The target was PTS sugar transporter subunit IIA from Mycoplasmoides fastidiosum.

Target sequence: MSQQSKLFDPDMLAWSDEIKDWKTAVYKGVDLLVQQNKATPELATAIFATTDKFGPYYVFEPGLALLHAEPNSHSLTAATSTLILKDNVIFADQADKQARIIITMAAPDSNSHIDLIAEFSKVFGDQELKNQILQVQSLTEFKKLVKI

Starting binder sequence: SVQKVIDRIFKKYYKKAKTKEQKEILKIAQKSFKKKDPESEEDAEKFVKLGYKIIFPDMGGKQ

Folding the sequences together gives this model.
Amino acid sequence: MSQQSKLFDPDMLAWSDEIKDWKTAVYKGVDLLVQQNKATPELATAIFATTDKFGPYYVFEPGLALLHAEPNSHSLTAATSTLILKDNVIFADQADKQARIIITMAAPDSNSHIDLIAEFSKVFGDQELKNQILQVQSLTEFKKLVKI
Amino acid sequence: SVQKVIDRIFKKYYKKAKTKEQKEILKIAQKSFKKKDPESEEDAEKFVKLGYKIIFPDMGGKQ
Repeated sequence: MSQQSKLFDPDMLAWSDEIKDWKTAVYKGVDLLVQQNKATPELATAIFATTDKFGPYYVFEPGLALLHAEPNSHSLTAATSTLILKDNVIFADQADKQARIIITMAAPDSNSHIDLIAEFSKVFGDQELKNQILQVQSLTEFKKLVKI
Repeated sequence: SVQKVIDRIFKKYYKKAKTKEQKEILKIAQKSFKKKDPESEEDAEKFVKLGYKIIFPDMGGKQ
């Protein structure tokens, strides 16, 4: 469906074997959006501020994170990027907050923010699909699973 | 029905909301979540709870 294609855009999709640290992962996820004019680099600062305020709550279970901040001027167009790492990275020094599928969200207003969250939640509320995504070994495999 | 499950869960969330702003956000979320029309009642419950936790991080992401 076009909504899943909107959530998972292949132009904002990357794999890394080299990223081992959560701040670098945040910067990379934001950069995928910046290169497609969906956000400014300052979105990363907003995500770090959210992490300082609430902790790394956006790491919901081992393997998966949805990086986001409140709707703000650093988000130009509603979109997500997807960064897939070889191994989990630990967020904010909390060992139970690890992820290798790192989705970064740009949302300029409350309606688009909530709609992207709803789309994310539908995809990752499907336990079978979620488990398959968490185990992908390549971008080719990921694209096949999410039909992009 | 899946639609009735979503409405029932949101009824609980409206009871927990403390501000007018939170209630307005819940209205937007309820409409958006119902529009996604999940396949089963179990999936609906998991989906709505996950989305709520993301929208209201003080309920799940606090230290």

All structures and binding outcomes described here were computed, and no affinity was measured.

## Mutant 1

With A29Y and I55M, the binder was predicted to bind far worse than the starting design, which remained the template. A29, in binder helix 2, had only grazed target I114, while I55, in helix 3, had packed against target I114 and I117. The mutant could not be placed reliably on the target. Tyrosine may have crowded this hydrophobic patch, but the changes were not separated.

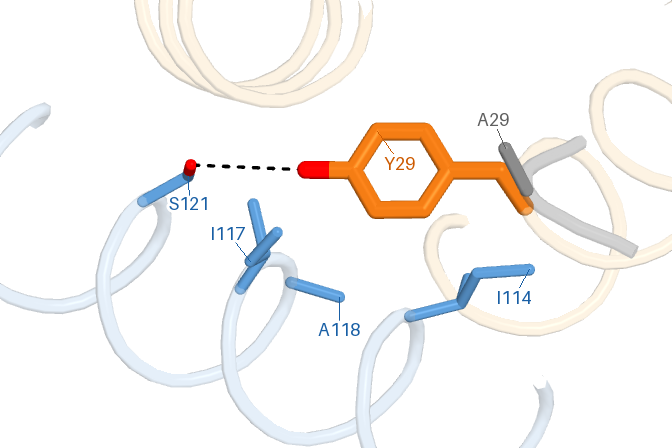
Binder A29Y beside target I114, I117, A118 and S121, with the old side chain gray, the new one orange and target residues blue. Dashes in these pictures mark polar contacts in a single prediction; the text goes by what most predictions agree on, which may be fewer bonds.

## Mutant 2

Predicted recognition of the target improved with K46N, which entered the template. In helix 3, lysine had rested against target Q127, whereas asparagine lay against G125. A short, neutral side chain may have fitted better beside the exposed glycine backbone. The gain came even though binder D43 now sat near the similarly charged target D126.

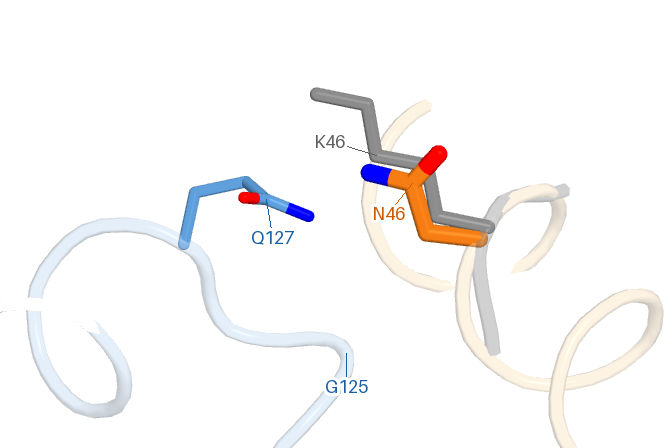
Binder K46N with target G125 and Q127.

## Mutant 3

The combination of F33M, K36L and I55L was computed to bind better than the template and replaced it. In helix 2, M33 retained the contact with target A118. L36 gave up lysine's salt bridges to target D115 and E119, but kept the packing on A118, E119 and K122 and the backbone hydrogen bond to K122. L55 still met target I117.

Elsewhere, binder I25 and N46 reached target I114 and Q127, respectively, and binder I28 left target N111. The salt bridges were evidently dispensable in this combination, although no single change could be credited.

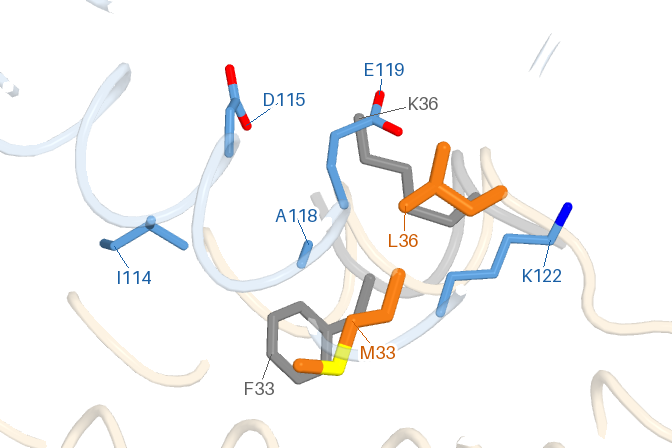
Binder K36L and F33M with target I114, D115, A118, E119 and K122.

## Mutant 4

Once K62R was made, the modelled interaction was about as strong as before, and the template was kept. In the binder's C-terminal loop, arginine touched target F54, where lysine had made no lasting contact. An extra contact from a probably flexible tail appeared to be worth little.

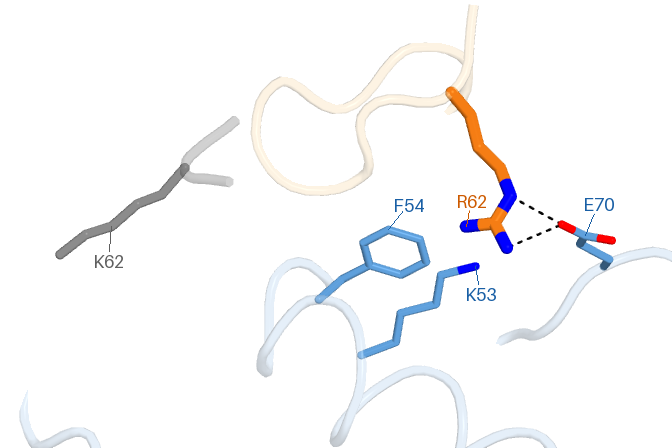
Binder K62R with target K53, F54 and E70, the old binder laid onto the new pose.

## Mutant 5

The F47Y and G51S mutant was expected to bind far less tightly than the template and was dropped. In helix 3, Y47 exchanged phenylalanine's contact with target A118 for G125 and hydrogen-bonded to the K122 backbone. S51 added a side-chain hydrogen bond to target S121 alongside glycine's backbone bond. However, binder L36 lost its packing on target E119 and its bond to K122. Added bulk may have disturbed the close approach of the helices, outweighing the new bonds.

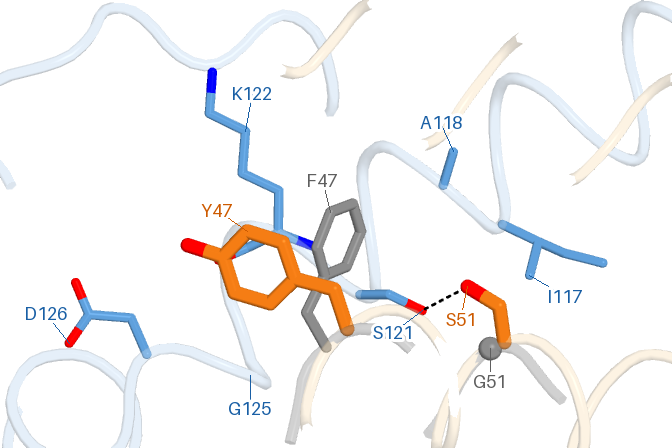
Binder F47Y and G51S with target I117, A118, S121, K122, G125 and D126.

## Mutant 6

After L50K and P57I, predicted affinity was much lower, and neither change was retained. L50, in helix 3, had packed against target F60, F120, S121 and F124. Lysine formed a salt bridge with target E61 but lost F60 and F120. In the loop, I57 kept proline's contact with target Y57 and traded F54 for F60.

Binder D58 gained hydrogen bonds to target H68 and H113, while binder I54 lost target L66. The new polar contacts probably could not replace the lost hydrophobic packing.

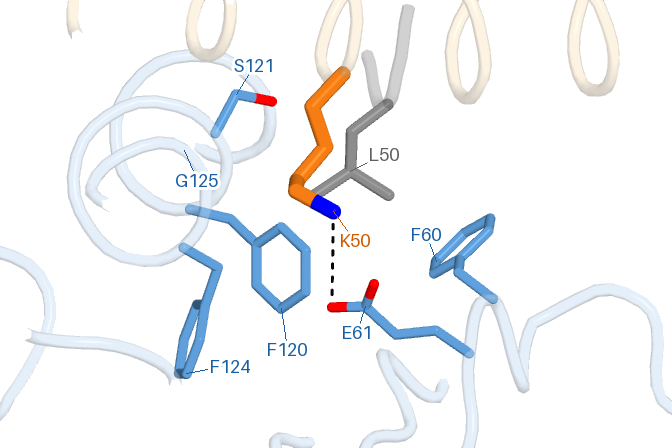
Binder L50K with target F60, E61, F120, S121, F124 and G125.

## Mutant 7

With G61N, the binder was predicted to bind about equally well, so the template stood. Neither residue at this loop position held a stable contact with the target, consistent with the neutral result.

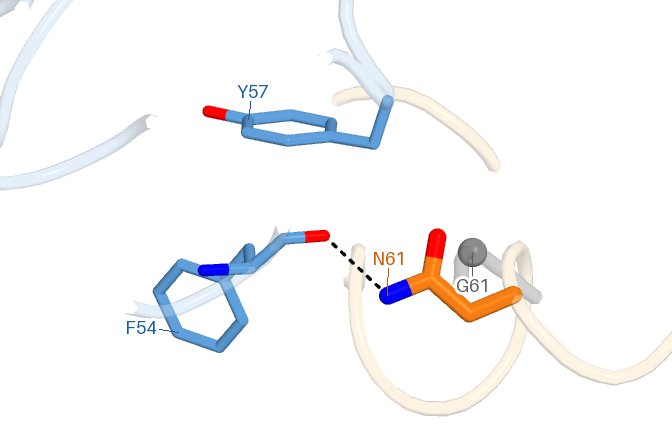
Binder G61N near target F54 and Y57.

## Mutant 8

Computed recognition deteriorated sharply with N46Y, which was discarded. Tyrosine retained asparagine's contacts with target G125 and Q127 and added a hydrogen bond to target E61, while binder D43 lost its packing on target D126. These contacts did not explain so large a loss. Together with the earlier gain from replacing lysine, the result suggested that this site preferred a compact side chain.

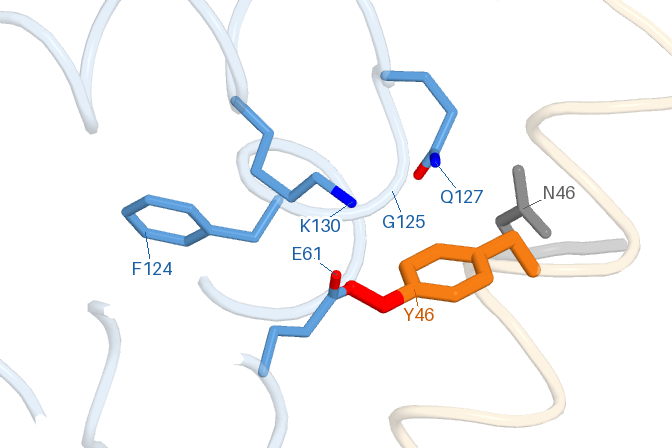
Binder N46Y with target E61, F124, G125, Q127 and K130.

## Mutant 9

D43E, I54T and Q63R together gave far worse predicted binding than the template and were not adopted. No dependable pose emerged. D43 had lain against target D126, and the terminal Q63 had made no stable contact. I54, in helix 3, had packed among target F60, L66, I117 and F120. Putting a smaller, polar threonine into that hydrophobic pocket was the likeliest cause, though it was not tested alone.

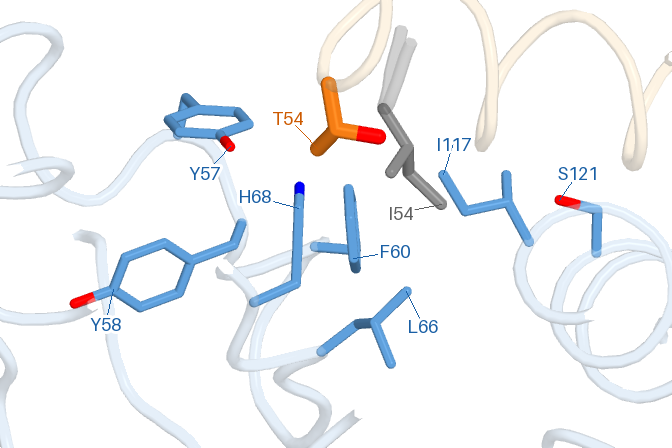
Binder I54T with target Y57, Y58, F60, L66, H68, I117 and S121, the mutant laid onto the earlier design's pose.

## Mutant 10

Once S32H and L36E were made, the modelled interaction was severely undermined, and the template was unchanged. In helix 2, H32 kept serine's hydrogen bond to target D115, added one to N111 and packed against I114. E36 preserved leucine's contacts but brought negative charge close to target D115 and E119. Repulsion was a plausible explanation, although histidine's bulk could also have contributed.

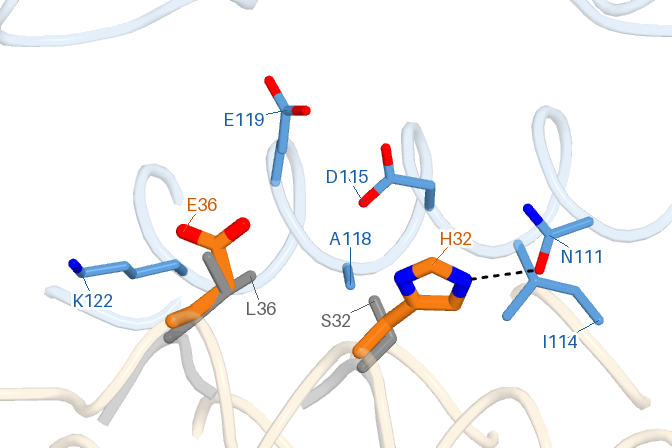
Binder L36E and S32H with target N111, I114, D115, A118, E119 and K122.

## Mutant 11

The M33L, K62R and Q63M mutant was expected to bind much less tightly and was set aside. Leucine failed to maintain methionine's contact with target A118, and neither tail position engaged the target before or after. Binder D43 and N46 also lost target D126 and Q127, respectively. Since K62R alone had been neutral, the shorter reach of L33 was a reasonable suspect, but Q63M could not be excluded.

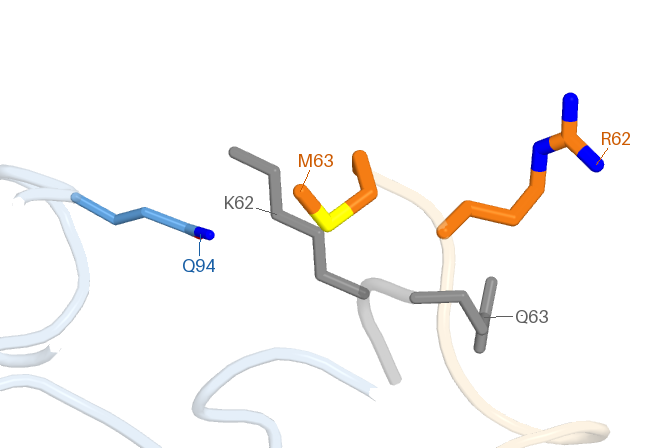
Binder Q63M and K62R with target Q94, the old binder laid onto the new pose.

## Mutant 12

After D37E and F47A, predicted affinity was higher, and both were carried into the template. Binder loop residue 37 only brushed target K122 in either form. F47 had packed against target A118, S121 and K122, whereas alanine made only glancing contact with S121, K122 and G125. The contacts did not account for the gain. Removing the ring may have eased the fit, or the longer glutamate may have interacted more favorably with the target lysine.

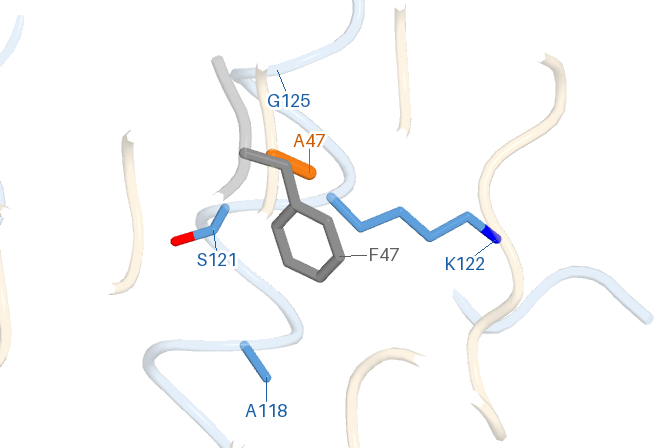
Binder F47A with target A118, S121, K122 and G125.

## Mutant 13

With D43M, the binder was predicted to bind about as well as the template, which was retained. Methionine kept the helix 3 contact with target D126 without the opposing negative charge, and binder N46 gained a hydrogen bond to the target G125 backbone. The repulsion therefore seemed to have cost little.

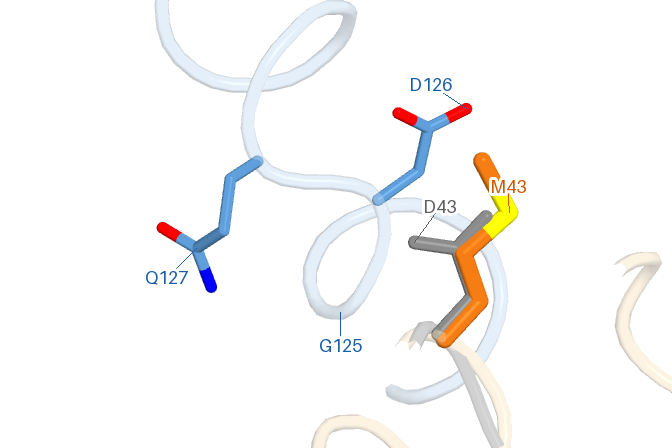
Binder D43M with target G125, D126 and Q127.

## Mutant 14

Computed recognition deteriorated greatly with I25E, N46D and L50V, and none was kept. E25, in helix 2, still touched target I114, and D46 still touched target G125, but both now placed a charge against an uncharged partner. V50 retained target F120 and S121 but lost F124. Either the charges or the reduced packing could have been responsible.

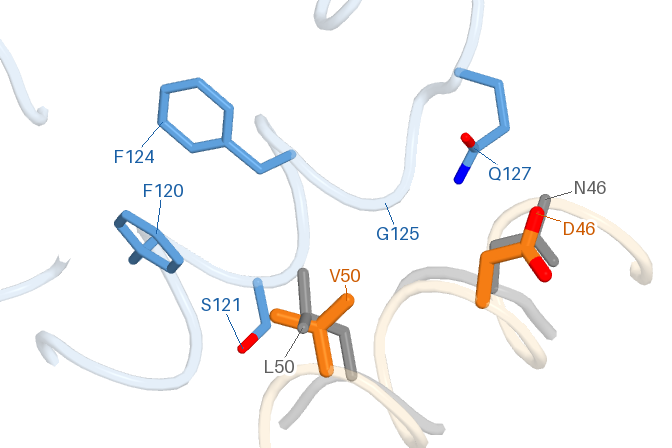
Binder L50V and N46D with target F120, S121, F124, G125 and Q127.

## Mutant 15

L50V alone gave worse predicted binding than the template and was not adopted. Valine again lost target F124, suggesting that leucine's length was needed to span the aromatic patch. The loss was smaller than in mutant 14, implying that I25E, N46D or both had added to that penalty.

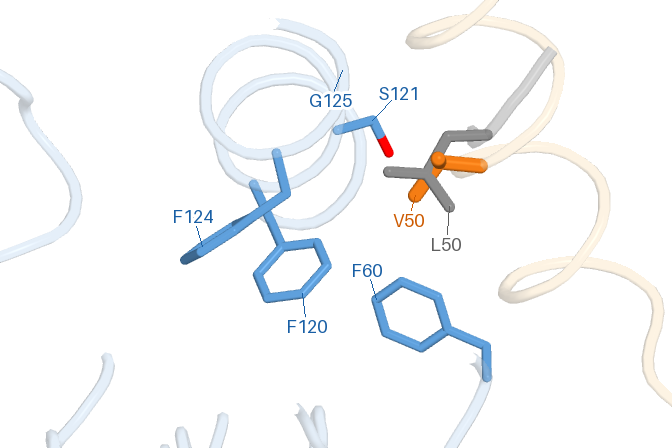
Binder L50V with target F60, F120, S121, F124 and G125.

## Mutant 16

Once L36F, A47L and G61E were made, the modelled interaction was weakened, so the template remained. F36 packed against target A118, E119 and K122 but lacked leucine's backbone hydrogen bond to K122. L47 made fuller contact with target S121 and K122 than alanine had, and binder residue 61 stayed unengaged. The bulkier side chains may have held the binder away from the target helix.

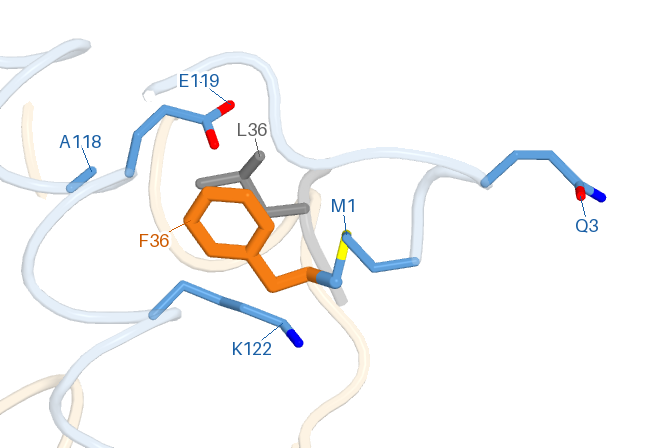
Binder L36F with target M1, Q3, A118, E119 and K122.

## Mutant 17

The I28N mutant was expected to bind about as well as the template and did not replace it. In helix 2, asparagine kept isoleucine's contact with target I114 and added a hydrogen bond to N111. This position thus appeared to accept either a hydrophobic or a neutral polar side chain.

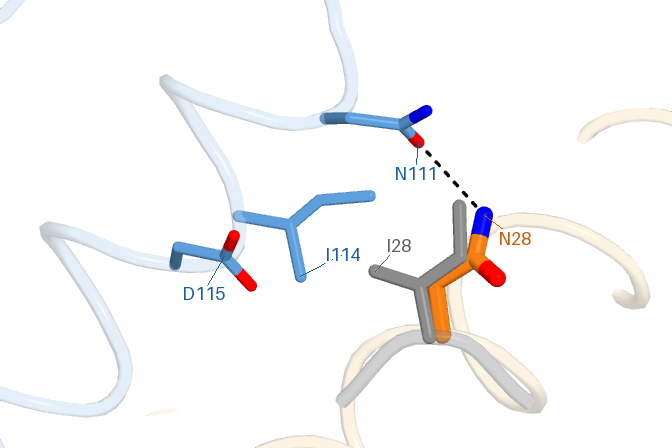
Binder I28N with target N111, I114 and D115.

## Final design and target preferences

The best design was mutant 12, carrying F33M, K36L, D37E, K46N, F47A and I55L. It was predicted to bind far better than the starting design, with a confidently modelled interface.

Final binder sequence: SVQKVIDRIFKKYYKKAKTKEQKEILKIAQKSMKKLEPESEEDAENAVKLGYKILFPDMGGKQ

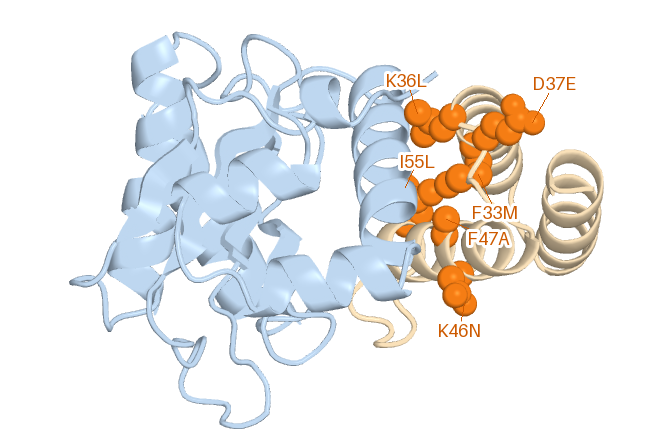
The final complex, with the target pale blue, the binder pale orange and side chains differing from the start as orange spheres.

The predictions favored a largely hydrophobic interface built from binder helices 2 and 3. Leucine at 50 was preferred against target F120 and F124. Binder I54 filled the pocket of target F60, L66, I117 and F120, while I25, I28 and L55 covered target I114 and I117. Binder M33 and L36 lay over target A118, and S32 hydrogen-bonded to target D115.

Along target S121 to G125, the favored designs had small binder residues: asparagine at 46, alanine at 47 and glycine at 51. Changes at binder 28, 43, 61 and 62 were tolerated singly, without predicted benefit.

The predictions argued against tyrosine at 46 and valine at 50. Less certainly, because these changes came in groups, they disfavored added bulk at 29, 47 and 51, leucine at 33, lysine at 50, threonine at 54, and acidic residues at 25, 36 and 46. Extra hydrogen bonds or salt bridges did not by themselves signal better predicted binding.